Reading the interface of a minibinder against a Sphingomonadales histidine kinase

The starting design is a 71-residue minibinder of three helices that rests against a histidine kinase from Sphingomonadales, mainly by way of helix 1. The target sequence may represent a single domain of that protein. All structures here are computed, and every effect on binding is a judgement from a model's rating of the interface, with nothing measured.

Target sequence: MWSKRINGSIETETFPAAPDLVMVFGPTERLADQAFIDRLAQRYDGAILTGCSSGTMVSGNQIDDDAVVVLGMGFDHTRLALAVQPLPDSDLSFAAGAGLARDLADDSLAGIFILSNGLNVNGSALVAGIRSAVGDTVVLSGGLAGDGARFSDTRVLARGGNPSDVVAAIGFYGDHVRIAHGSAGGWQPFGPLRTISDAAGSELRGLDDEPALALYERYLGEEAADLPASGLLYPLEIWDPQKPDDRVVRTLLAIDRAKGTLTFAGDMPQGWKARLMRGMFDDLINGASSAARHAADQAATWGVAPSACLAISCVGRRLLMGQRTEEELAAVSTVLGADIALAGFYSYGEIAPQNLTAVPCLHNQTMTITLIGERT

Starting binder sequence: SQEERDEHDKAVLDVFAMPLNMMVRQAKNSGDPEKLQAVLDLIKKLIKIYEKKYTKKAIDTFIELLKAGIS

This is the structural model for those sequences.
Amino acid sequence: MWSKRINGSIETETFPAAPDLVMVFGPTERLADQAFIDRLAQRYDGAILTGCSSGTMVSGNQIDDDAVVVLGMGFDHTRLALAVQPLPDSDLSFAAGAGLARDLADDSLAGIFILSNGLNVNGSALVAGIRSAVGDTVVLSGGLAGDGARFSDTRVLARGGNPSDVVAAIGFYGDHVRIAHGSAGGWQPFGPLRTISDAAGSELRGLDDEPALALYERYLGEEAADLPASGLLYPLEIWDPQKPDDRVVRTLLAIDRAKGTLTFAGDMPQGWKARLMRGMFDDLINGASSAARHAADQAATWGVAPSACLAISCVGRRLLMGQRTEEELAAVSTVLGADIALAGFYSYGEIAPQNLTAVPCLHNQTMTITLIGERT
Amino acid sequence: SQEERDEHDKAVLDVFAMPLNMMVRQAKNSGDPEKLQAVLDLIKKLIKIYEKKYTKKAIDTFIELLKAGIS
């Protein structure tokens, strides 16, 4: 197996051999250009060509908002297949997932890598659909296409086109391919468990028997002077006490000092549990390092080095970290070493094994790492 | 400086725009026009709050970003 990342002119850079799989990540406007997609399809004729749009691409230990990143892979013993399903409406997500699974089903199926439109999808239903027709031993990974902070258009490359209303998946077949994964959230517990005692819609008025703003000011200390902006690093994790495993993270949008209240990006149901979280930049970077180490620990059992890495990180991490965003990729690269072909994108949702994180990635801010190798 | 303040405020407002554009998308996908109107009303309220704190250049960029997500 070989893997190579091309970043820059695809006309002048070449792969060491004819690839079996080519993944392309780029800005929405570039991937929406059919003439560009036609040139890619012609250049990589004979390969499976897939990919998706994003506002930010991963190019080794760096990011680029404007580049097209191309990851080529060649296999000696692994069969690949592409499946594509219509997904024009999020209500069709389960059926699309089940369709992908039926199209890819085979006794030798080892893993599925999914690239979906990021706007008209229910990611939990999509993964549930896939699981309905493939066994639990099949490794599921991938992500939802992005458009940065715009949320206006996403593209998935499939079958020589660039549709906005599909989900695509790559099946990996045989007993030589190896796929490892790791994921980490960006939030750490920062306060005790509390109950939402007074709220109306997105306005949080009280936690337990205290005004909500007063609690935030006490926990943030001097950083409370910079609210609401400082609160972007201090969201609330909330959940229905009857569904304790179904948690969401709410981002602070505004404060009202006169009322002592807070406004969040979503409903704040009265009677739900809440916990103050913290996402310092060092915690986000250490989380990315941890995701890479978990995947590397799995790959240590392969008897061969991993060849390719797909890093799929939340668009929320990109926007929060700003100029420091590359530090999380440097942390990943430090764990994996410089010889691995590292590519990926900043997504609207991350798909990891055992986890349905295609709820909008803002709430979880996950970094996911997928390693691909092939035993001789 | 003014340029540094404009850059800082734009970066903050870009982070606020992301969850708002996501809420707009979720409301559109629900098919419930009352849910969409509630999100649009929240955005209008937030713009008035943010205009008191952030530079006009950053606010104008923020509004254009939200228009792109709404359309």
């Amino acid at each position: 197996m070989w893997s190579k990342r091309i970043n820059g002119s695809i006309e002048t850079e070449t792969f060491p051999a004819a690839p079996d799989l080519v993944m392309v990540f780029g800005p929405t406007e570039r991937l929406a250009d059919q003439a560009f997609i036609d040139r890619l399809a012609q250049r990589y004729d004979g390969a499976i060509l897939t990919g998706c749009s994003s506002g930010t691409m991963v190019s080794g230990n760096q990011i680029d908002d404007d580049a097209v990143v191309v990851l080529g892979m060649g296999f000696d013993h692994t069969r690949l297949a592409l499946a594509v399903q219509p997904l024009p409406d999020s209500d069709l997500s389960f059926a699309a997932g089940a369709g992908l699974a039926r199209d890819l089903a085979d006794d030798s199926l080892a893993g599925i890598f999914i690239l979906s439109n990021g706007l008209n999808v229910n990611g939990s239903a999509l993964v549930a659909g896939i699981r309905s027709a493939v066994g639990d031993t099949v490794v599921l990974s991938g992500g939802l296409a992005g458009d940065g902070a715009r949320f206006s258009d996403t593209r998935v490359l499939a079958r020589g086109g660039n549709p906005s209303d599909v989900v695509a998946a790559i099946g990996f077949y045989g007993d030589h391919v190896r796929i490892a994964h790791g994921s980490a959230g960006g939030w750490q517990p920062f306060g005790p468990l509390r109950t939402i005692s007074d709220a109306a819609g997105s306005e949080l008025r009280g936690l337990d028997d205290e005004p909500a703003l007063a609690l935030y000011e006490r926990y943030l200390g001097e950083e409370a002077a910079d609210l609401p902006a400082s609160g972007l690093l201090y969201p609330l994790e909330i959940w229905d006490p009857q569904k304790p495993d179904d948690r969401v993270v709410r981002t602070l949008l505004a404060i009202d000092r006169a009322k002592g209240t807070l406004t969040f990006a979503g409903d704040m149901p009265q009677g739900w549990k809440a916990r103050l979280m913290r996402g310092m930049f060092d915690d986000l970077i250490n989380g990315a390092s941890s995701a890479a180490r978990h995947a590397a620990d799995q790959a240590a059992t392969w008897g061969v080095a991993p060849s390719a890495c797909l890093a799929i990180s939340c668009v929320g991490r990109r926007l929060l970290m700003g100029q420091r965003t590359e530090e999380e990729l440097a942390a990943v690269s430090t764990v994996l070493g410089a010889d691995i072909a590292l590519a990926g994108f900043y997504s609207y949702g991350e798909i990891a094994p055992q986890n349905l994180t295609a709820v909008p990635c803002l709430h979880n801010q996950t970094m996911t790492i997928t390693l691909i190798g092939e035993r001789t | 400086s003014q340029e540094e303040r404009d850059e800082h405020d734009k970066a903050v407002l870009d982070v606020f725009a992301m969850p708002l554009n996501m809420m707009v998308r979720q409301a559109k996908n629900s098919g419930d026009p009352e849910k969409l109107q509630a999100v649009l009303d929240l955005i209008k309220k937030l713009i008035k709050i943010y205009e008191k704190k952030y530079t006009k250049k950053a606010i104008d960029t923020f509004i254009e970003l939200l228009k792109a997500g709404i359309s």

Along binder helix 1, Val15 and Phe16 meet a nonpolar stretch around target Leu232, Met18 lies against target Phe151 and the helix bearing Val315, and Asn21, Arg25 and Asn29 supply hydrogen bonds. From helix 2, Leu46 and Tyr50 converge on target Leu253. Helix 3 touches target Ala149 and Arg150 through Leu65. Each mutant is made from the best design so far, the incumbent, and substitutions always refer to the binder.

What does p.Leu46Glu do, given that Leu46 in helix 2 rests on target Leu253? The modelled interaction gets far weaker, and the starting design stays. The mutant cannot be placed on the target with confidence, so there are no new contacts to read. A likely cause is the cost of putting a charged carboxylate where two leucines met.

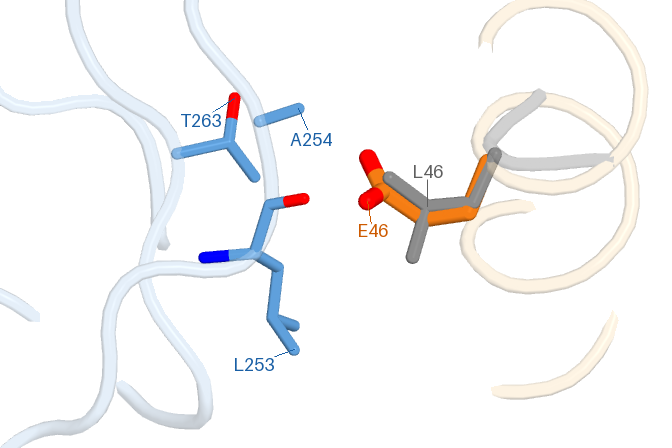
The p.Leu46Glu mutant is laid onto the earlier pose near target Leu253, Ala254 and Thr263, with the old side chain gray, the new one orange and target residues blue. In every panel, a dashed line is a polar contact in that particular model; the text counts only contacts that most of the models share.

How does p.Leu46Arg fare together with p.Val12Ile, which alters a helix 1 contact with target Ala229? This mutant is far inferior by the score and is dropped. The binder shifts, Arg46 hydrogen-bonds to the backbone of target Leu227, and Ile12 finds no stable partner. Binder Phe16 trades target Pro228, Leu232 and Leu253 for Ala229. Either substitution could contribute, but both mutants so far suggest that position 46 is poorly suited to a charge.

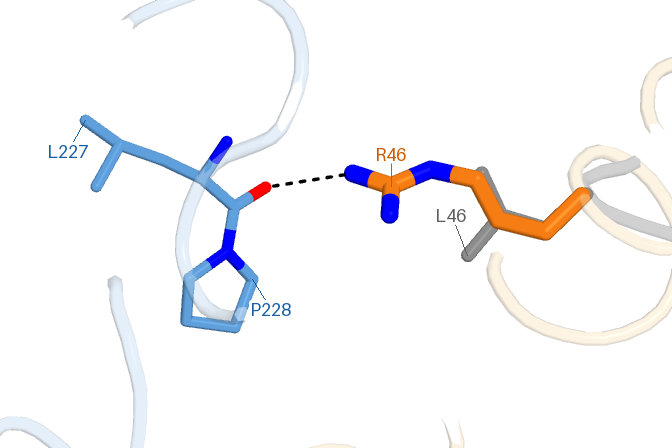
The p.Leu46Arg substitution appears beside target Leu227 and Pro228, with the old binder laid onto the new pose.

What follows from p.Asp14Gly and p.Arg25Asn in helix 1? Asp14 only grazes target Ala149 and Leu319, while Arg25 lies along target Leu119 and hydrogen-bonds to Asn120. The pair is expected to reduce affinity and is not kept. Asn25 still contacts Leu119 and bonds to its backbone, but the Asn120 bond goes, as do the target contacts of binder Leu65. The shorter reach may matter, and glycine may also loosen the helix.

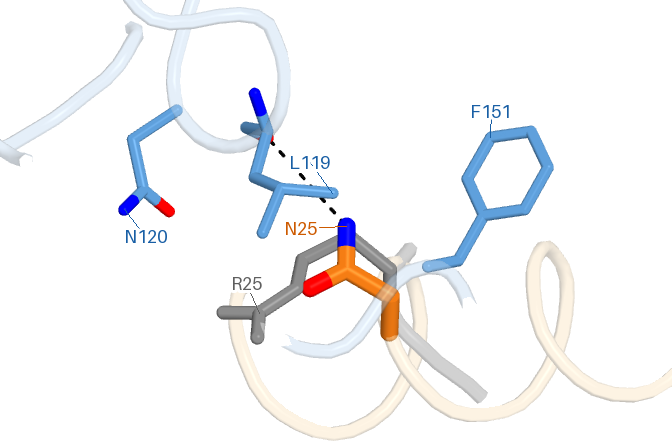
The p.Arg25Asn substitution is shown with target Leu119, Asn120 and Phe151.

What happens with p.Ala11Arg and p.Met18Tyr, also in helix 1? Ala11 has no consistent contact, whereas Met18 sits among target Phe151, Val315, Gly316 and Leu319. The modelled interface improves, and this mutant becomes the incumbent. Tyr18 retains those neighbours and reaches target Tyr348, while Arg11 only brushes target Leu319 and Gly322. An aromatic ring plausibly fills this largely nonpolar site more fully, though its effect is not separated from that of Arg11.

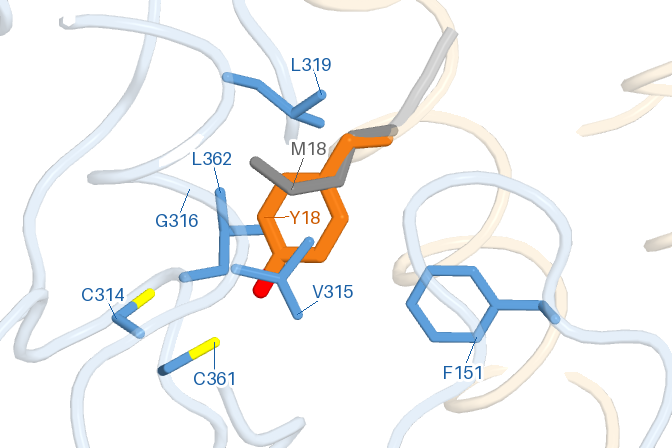
The p.Met18Tyr substitution is shown among target residues including Phe151, Val315, Gly316 and Leu319.

How does the incumbent respond to p.Phe16Ser and p.Gly69Asp? Phe16 now covers target Pro228, Ala229, Leu232 and Leu253, and Gly69 in helix 3 shares a backbone hydrogen bond with target Arg150. The mutant comes out far behind in the prediction and is discarded. Ser16 hardly reaches the two leucines, Asp69 has no lasting contact, and binder Asn21 loses its bond to target Ala149. Stripping a large ring from a hydrophobic patch is a likely cost, to which the change at position 69 may add.

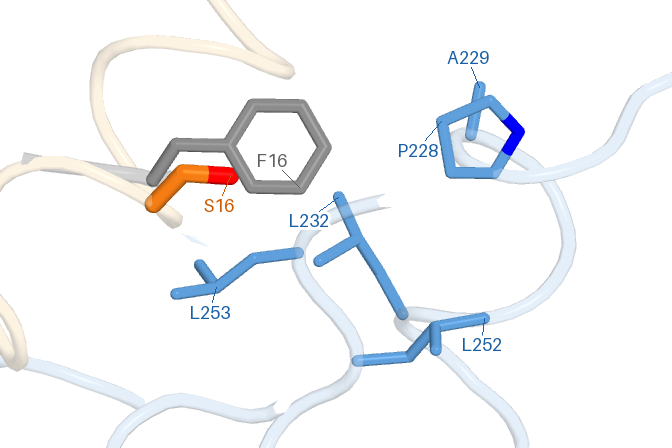
The p.Phe16Ser substitution is shown with target Pro228, Ala229, Leu232, Leu252 and Leu253.

What of p.Asp14Glu with p.Tyr50Ile? Asp14 is at the fringe of the interface, and Tyr50 in helix 2 hydrogen-bonds to the backbone of target Leu253. The modelled interaction gets weaker, so the incumbent stands. Glu14 reaches target Leu319, but Ile50 makes no steady contact and binder Val15 loses target Leu320. A short, branched side chain may be unable to span the gap that tyrosine crosses.

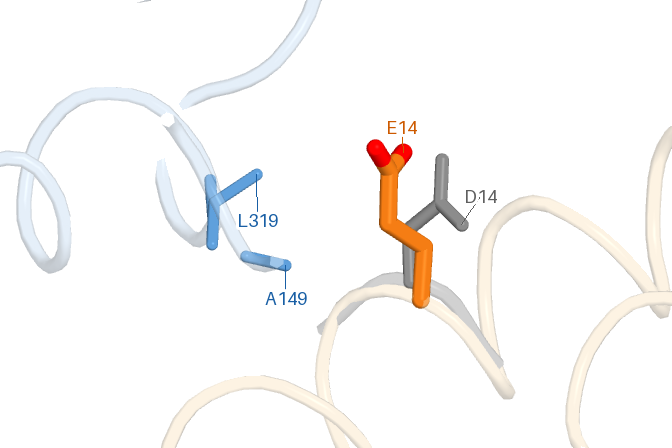
The p.Asp14Glu substitution is shown near target Ala149 and Leu319.

Where do p.Asp14Ile and p.Arg25Gln lead, replacing the same fringe aspartate and the arginine that meets target Leu119 and Asn120? The prediction is about level, and the incumbent is retained. Ile14 leans on target Leu319, and Gln25 on target Leu119 and Phe151. Hydrogen bonds to target Asn120, Ala149 and Arg150 disappear, so added packing may roughly offset lost polar contacts.

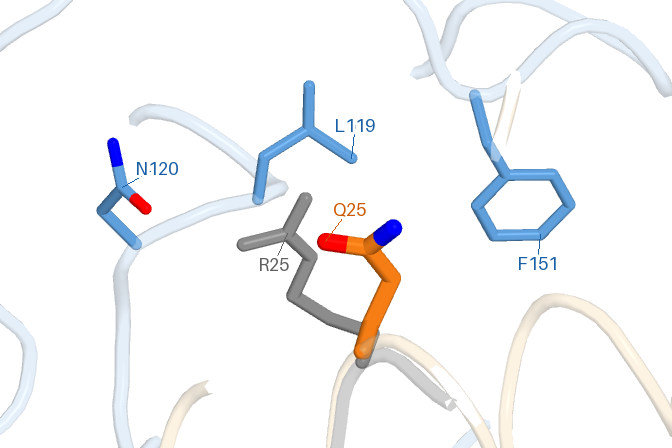
The p.Arg25Gln substitution is shown with target Leu119, Asn120 and Phe151.

What is the effect of p.Met23Phe and p.Tyr50Phe? Met23 in helix 1 touches target Ala265, and Tyr50 bonds to the backbone of target Leu253. The modelled interface deteriorates sharply, and neither substitution is kept. Phe23 contacts target Ala265 and Gly266, while Phe50, lacking the hydroxyl, only skims Leu253. These modest contact changes do not explain so large a drop, though a rigid ring may fit poorly where methionine could flex.

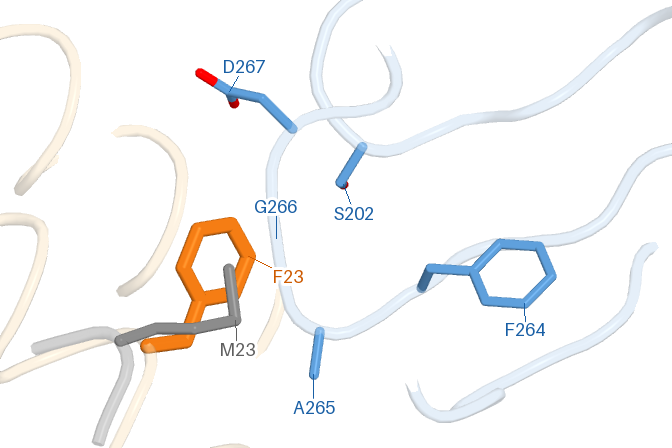
The p.Met23Phe substitution is shown with target Ser202, Phe264, Ala265, Gly266 and Asp267.

What does p.Ala68Glu do alone, at a helix 3 position in faint contact with target Arg150, Phe151 and Ser152? It is expected to enhance affinity and is carried forward. Glu68 settles against Arg150, and binder Tyr18 adds target Ala149, although binder Gly69 loses its backbone bond to Arg150. A longer, negative side chain probably suits the positive arginine, even though no salt bridge is modelled.

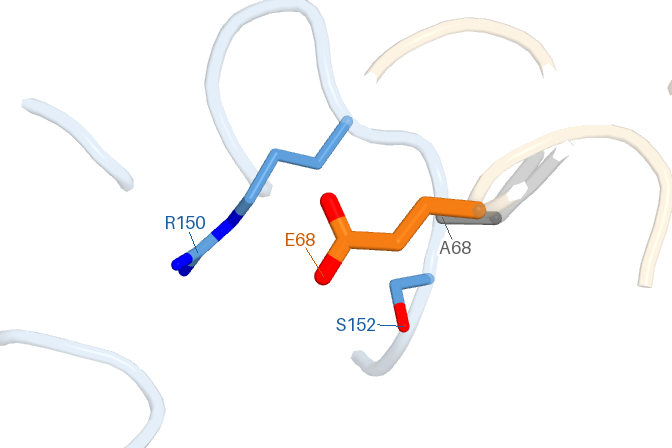
The p.Ala68Glu substitution is shown beside target Arg150 and Ser152.

How do p.Pro19His and p.Ile49Gln compare with this incumbent? Pro19 in helix 1 rests on target Ala265, and Ile49 in helix 2 just reaches target Ala254. The mutant is superior by the score and takes over. His19 keeps Ala265 and both contacts and hydrogen-bonds to target Thr251. Gln49 stays peripheral, and binder Leu42 gains target Thr263. The new bond and the removal of a proline from a helix are plausible reasons, but the two substitutions are not tested apart.

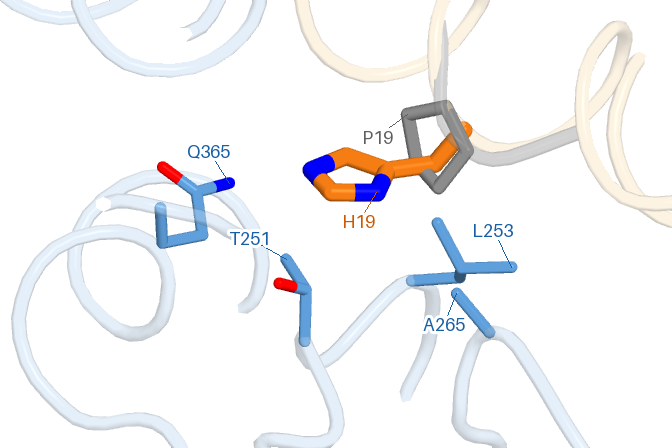
The p.Pro19His substitution is shown with target Thr251, Leu253, Ala265 and Gln365.

What results from p.Phe16Arg and p.Tyr18Met? Phe16 lies on target Pro228, Leu232 and Leu253, and Tyr18 occupies the site lined by target Phe151, Val315 and Tyr348. Predicted affinity falls steeply, leaving the incumbent in place. The binder moves, Arg16 merely grazes target Asp226 and Ala229, Met18 lacks the contacts with target Val315, Gly316 and Tyr348, and His19 loses target Thr251. Since methionine occupied its site in the starting design, the charge at position 16 is the stronger suspect.

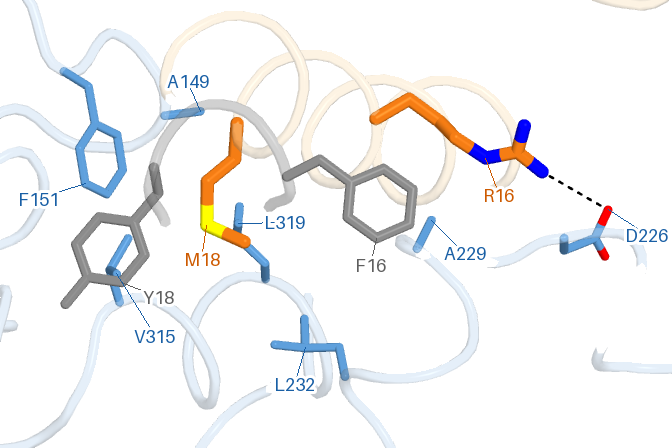
The p.Tyr18Met and p.Phe16Arg substitutions are shown with target residues including Phe151, Asp226, Ala229, Leu232 and Leu319.

What comes of p.Asn21Val and p.Leu46Val? Asn21 bonds to the backbone of target Ala149 and touches Phe151, while Leu46 meets target Leu253. The mutant comes out behind in the prediction and is set aside. Val21 keeps Phe151 but has no side-chain group to make the bond, Val46 only brushes target Ala254, and binder Glu68 loses target Arg150. New hydrogen bonds from binder Asn29 and Gln49 apparently fail to compensate.

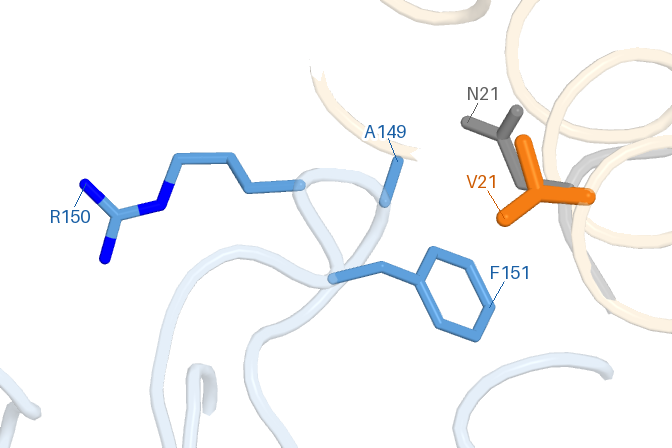
The p.Asn21Val substitution is shown with target Ala149, Arg150 and Phe151.

How does p.Tyr50Phe behave alongside p.Glu68Asp, changing the residues that meet the target's Leu253 backbone and Arg150? The modelled interaction is essentially unchanged, and the incumbent remains. Phe50 rests on target Pro228, Asp68 makes only glancing contact with target Arg150 and Ser152, and binder Lys35 gains a salt bridge to target Asp267. Binder Leu46 loses Leu253, so that contact is not indispensable. The Tyr50 hydroxyl also seems expendable here, which points to Phe23 as the likelier problem in the earlier pairing, although the backgrounds differ.

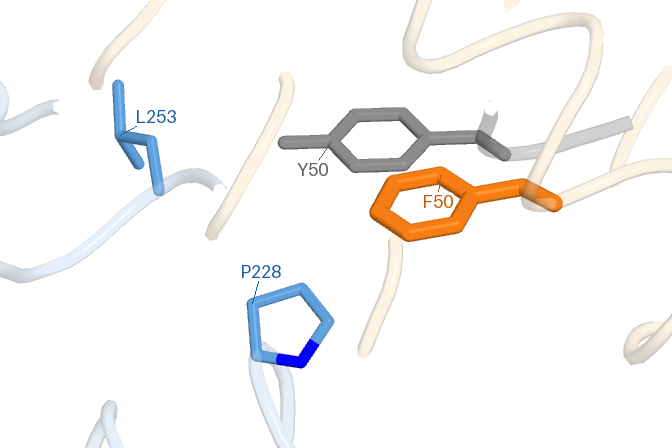
The p.Tyr50Phe substitution is shown with target Pro228 and Leu253.

The best design overall carries p.Ala11Arg, p.Met18Tyr, p.Pro19His, p.Ile49Gln and p.Ala68Glu. It comes out far ahead of the start in the prediction, and its interface is modelled with confidence.

Final binder sequence: SQEERDEHDKRVLDVFAYHLNMMVRQAKNSGDPEKLQAVLDLIKKLIKQYEKKYTKKAIDTFIELLKEGIS

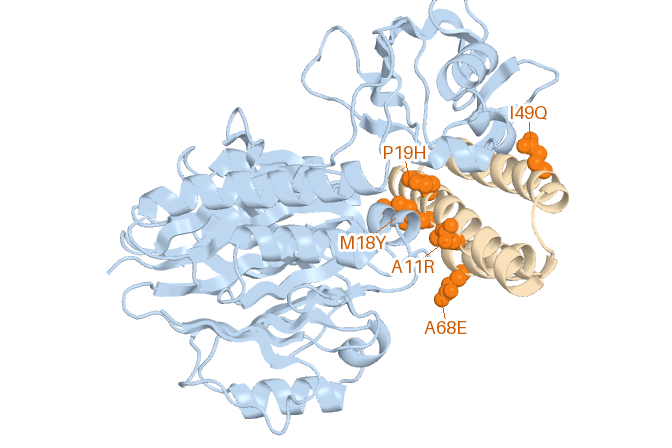
The final complex shows the target in pale blue and the binder in pale orange, with side chains that differ from the start as orange spheres.

The predictions favor a binder whose helix 1 carries the interface, with Phe16 on target Pro228, Leu232 and Leu253, and Tyr18 among target Phe151, Val315 and Tyr348. Around these rings they favor hydrogen bonds, from His19 to target Thr251, from Asn21 to the target Ala149 backbone, and from Arg25 to target Asn120, though Gln25 is tolerated alongside Ile14. The preferred support is leucine at 46, an aromatic ring at 50, and glutamate at 68 beside target Arg150.

They argue most strongly against a charge at binder position 46, a small polar or charged residue at 16, and probably a bulky ring at 23. Mutants pairing Gly14 with Asn25, Glu14 with Ile50, or Val21 with Val46 are also disfavored. Because most substitutions come in pairs, most of these preferences for individual positions remain inferences.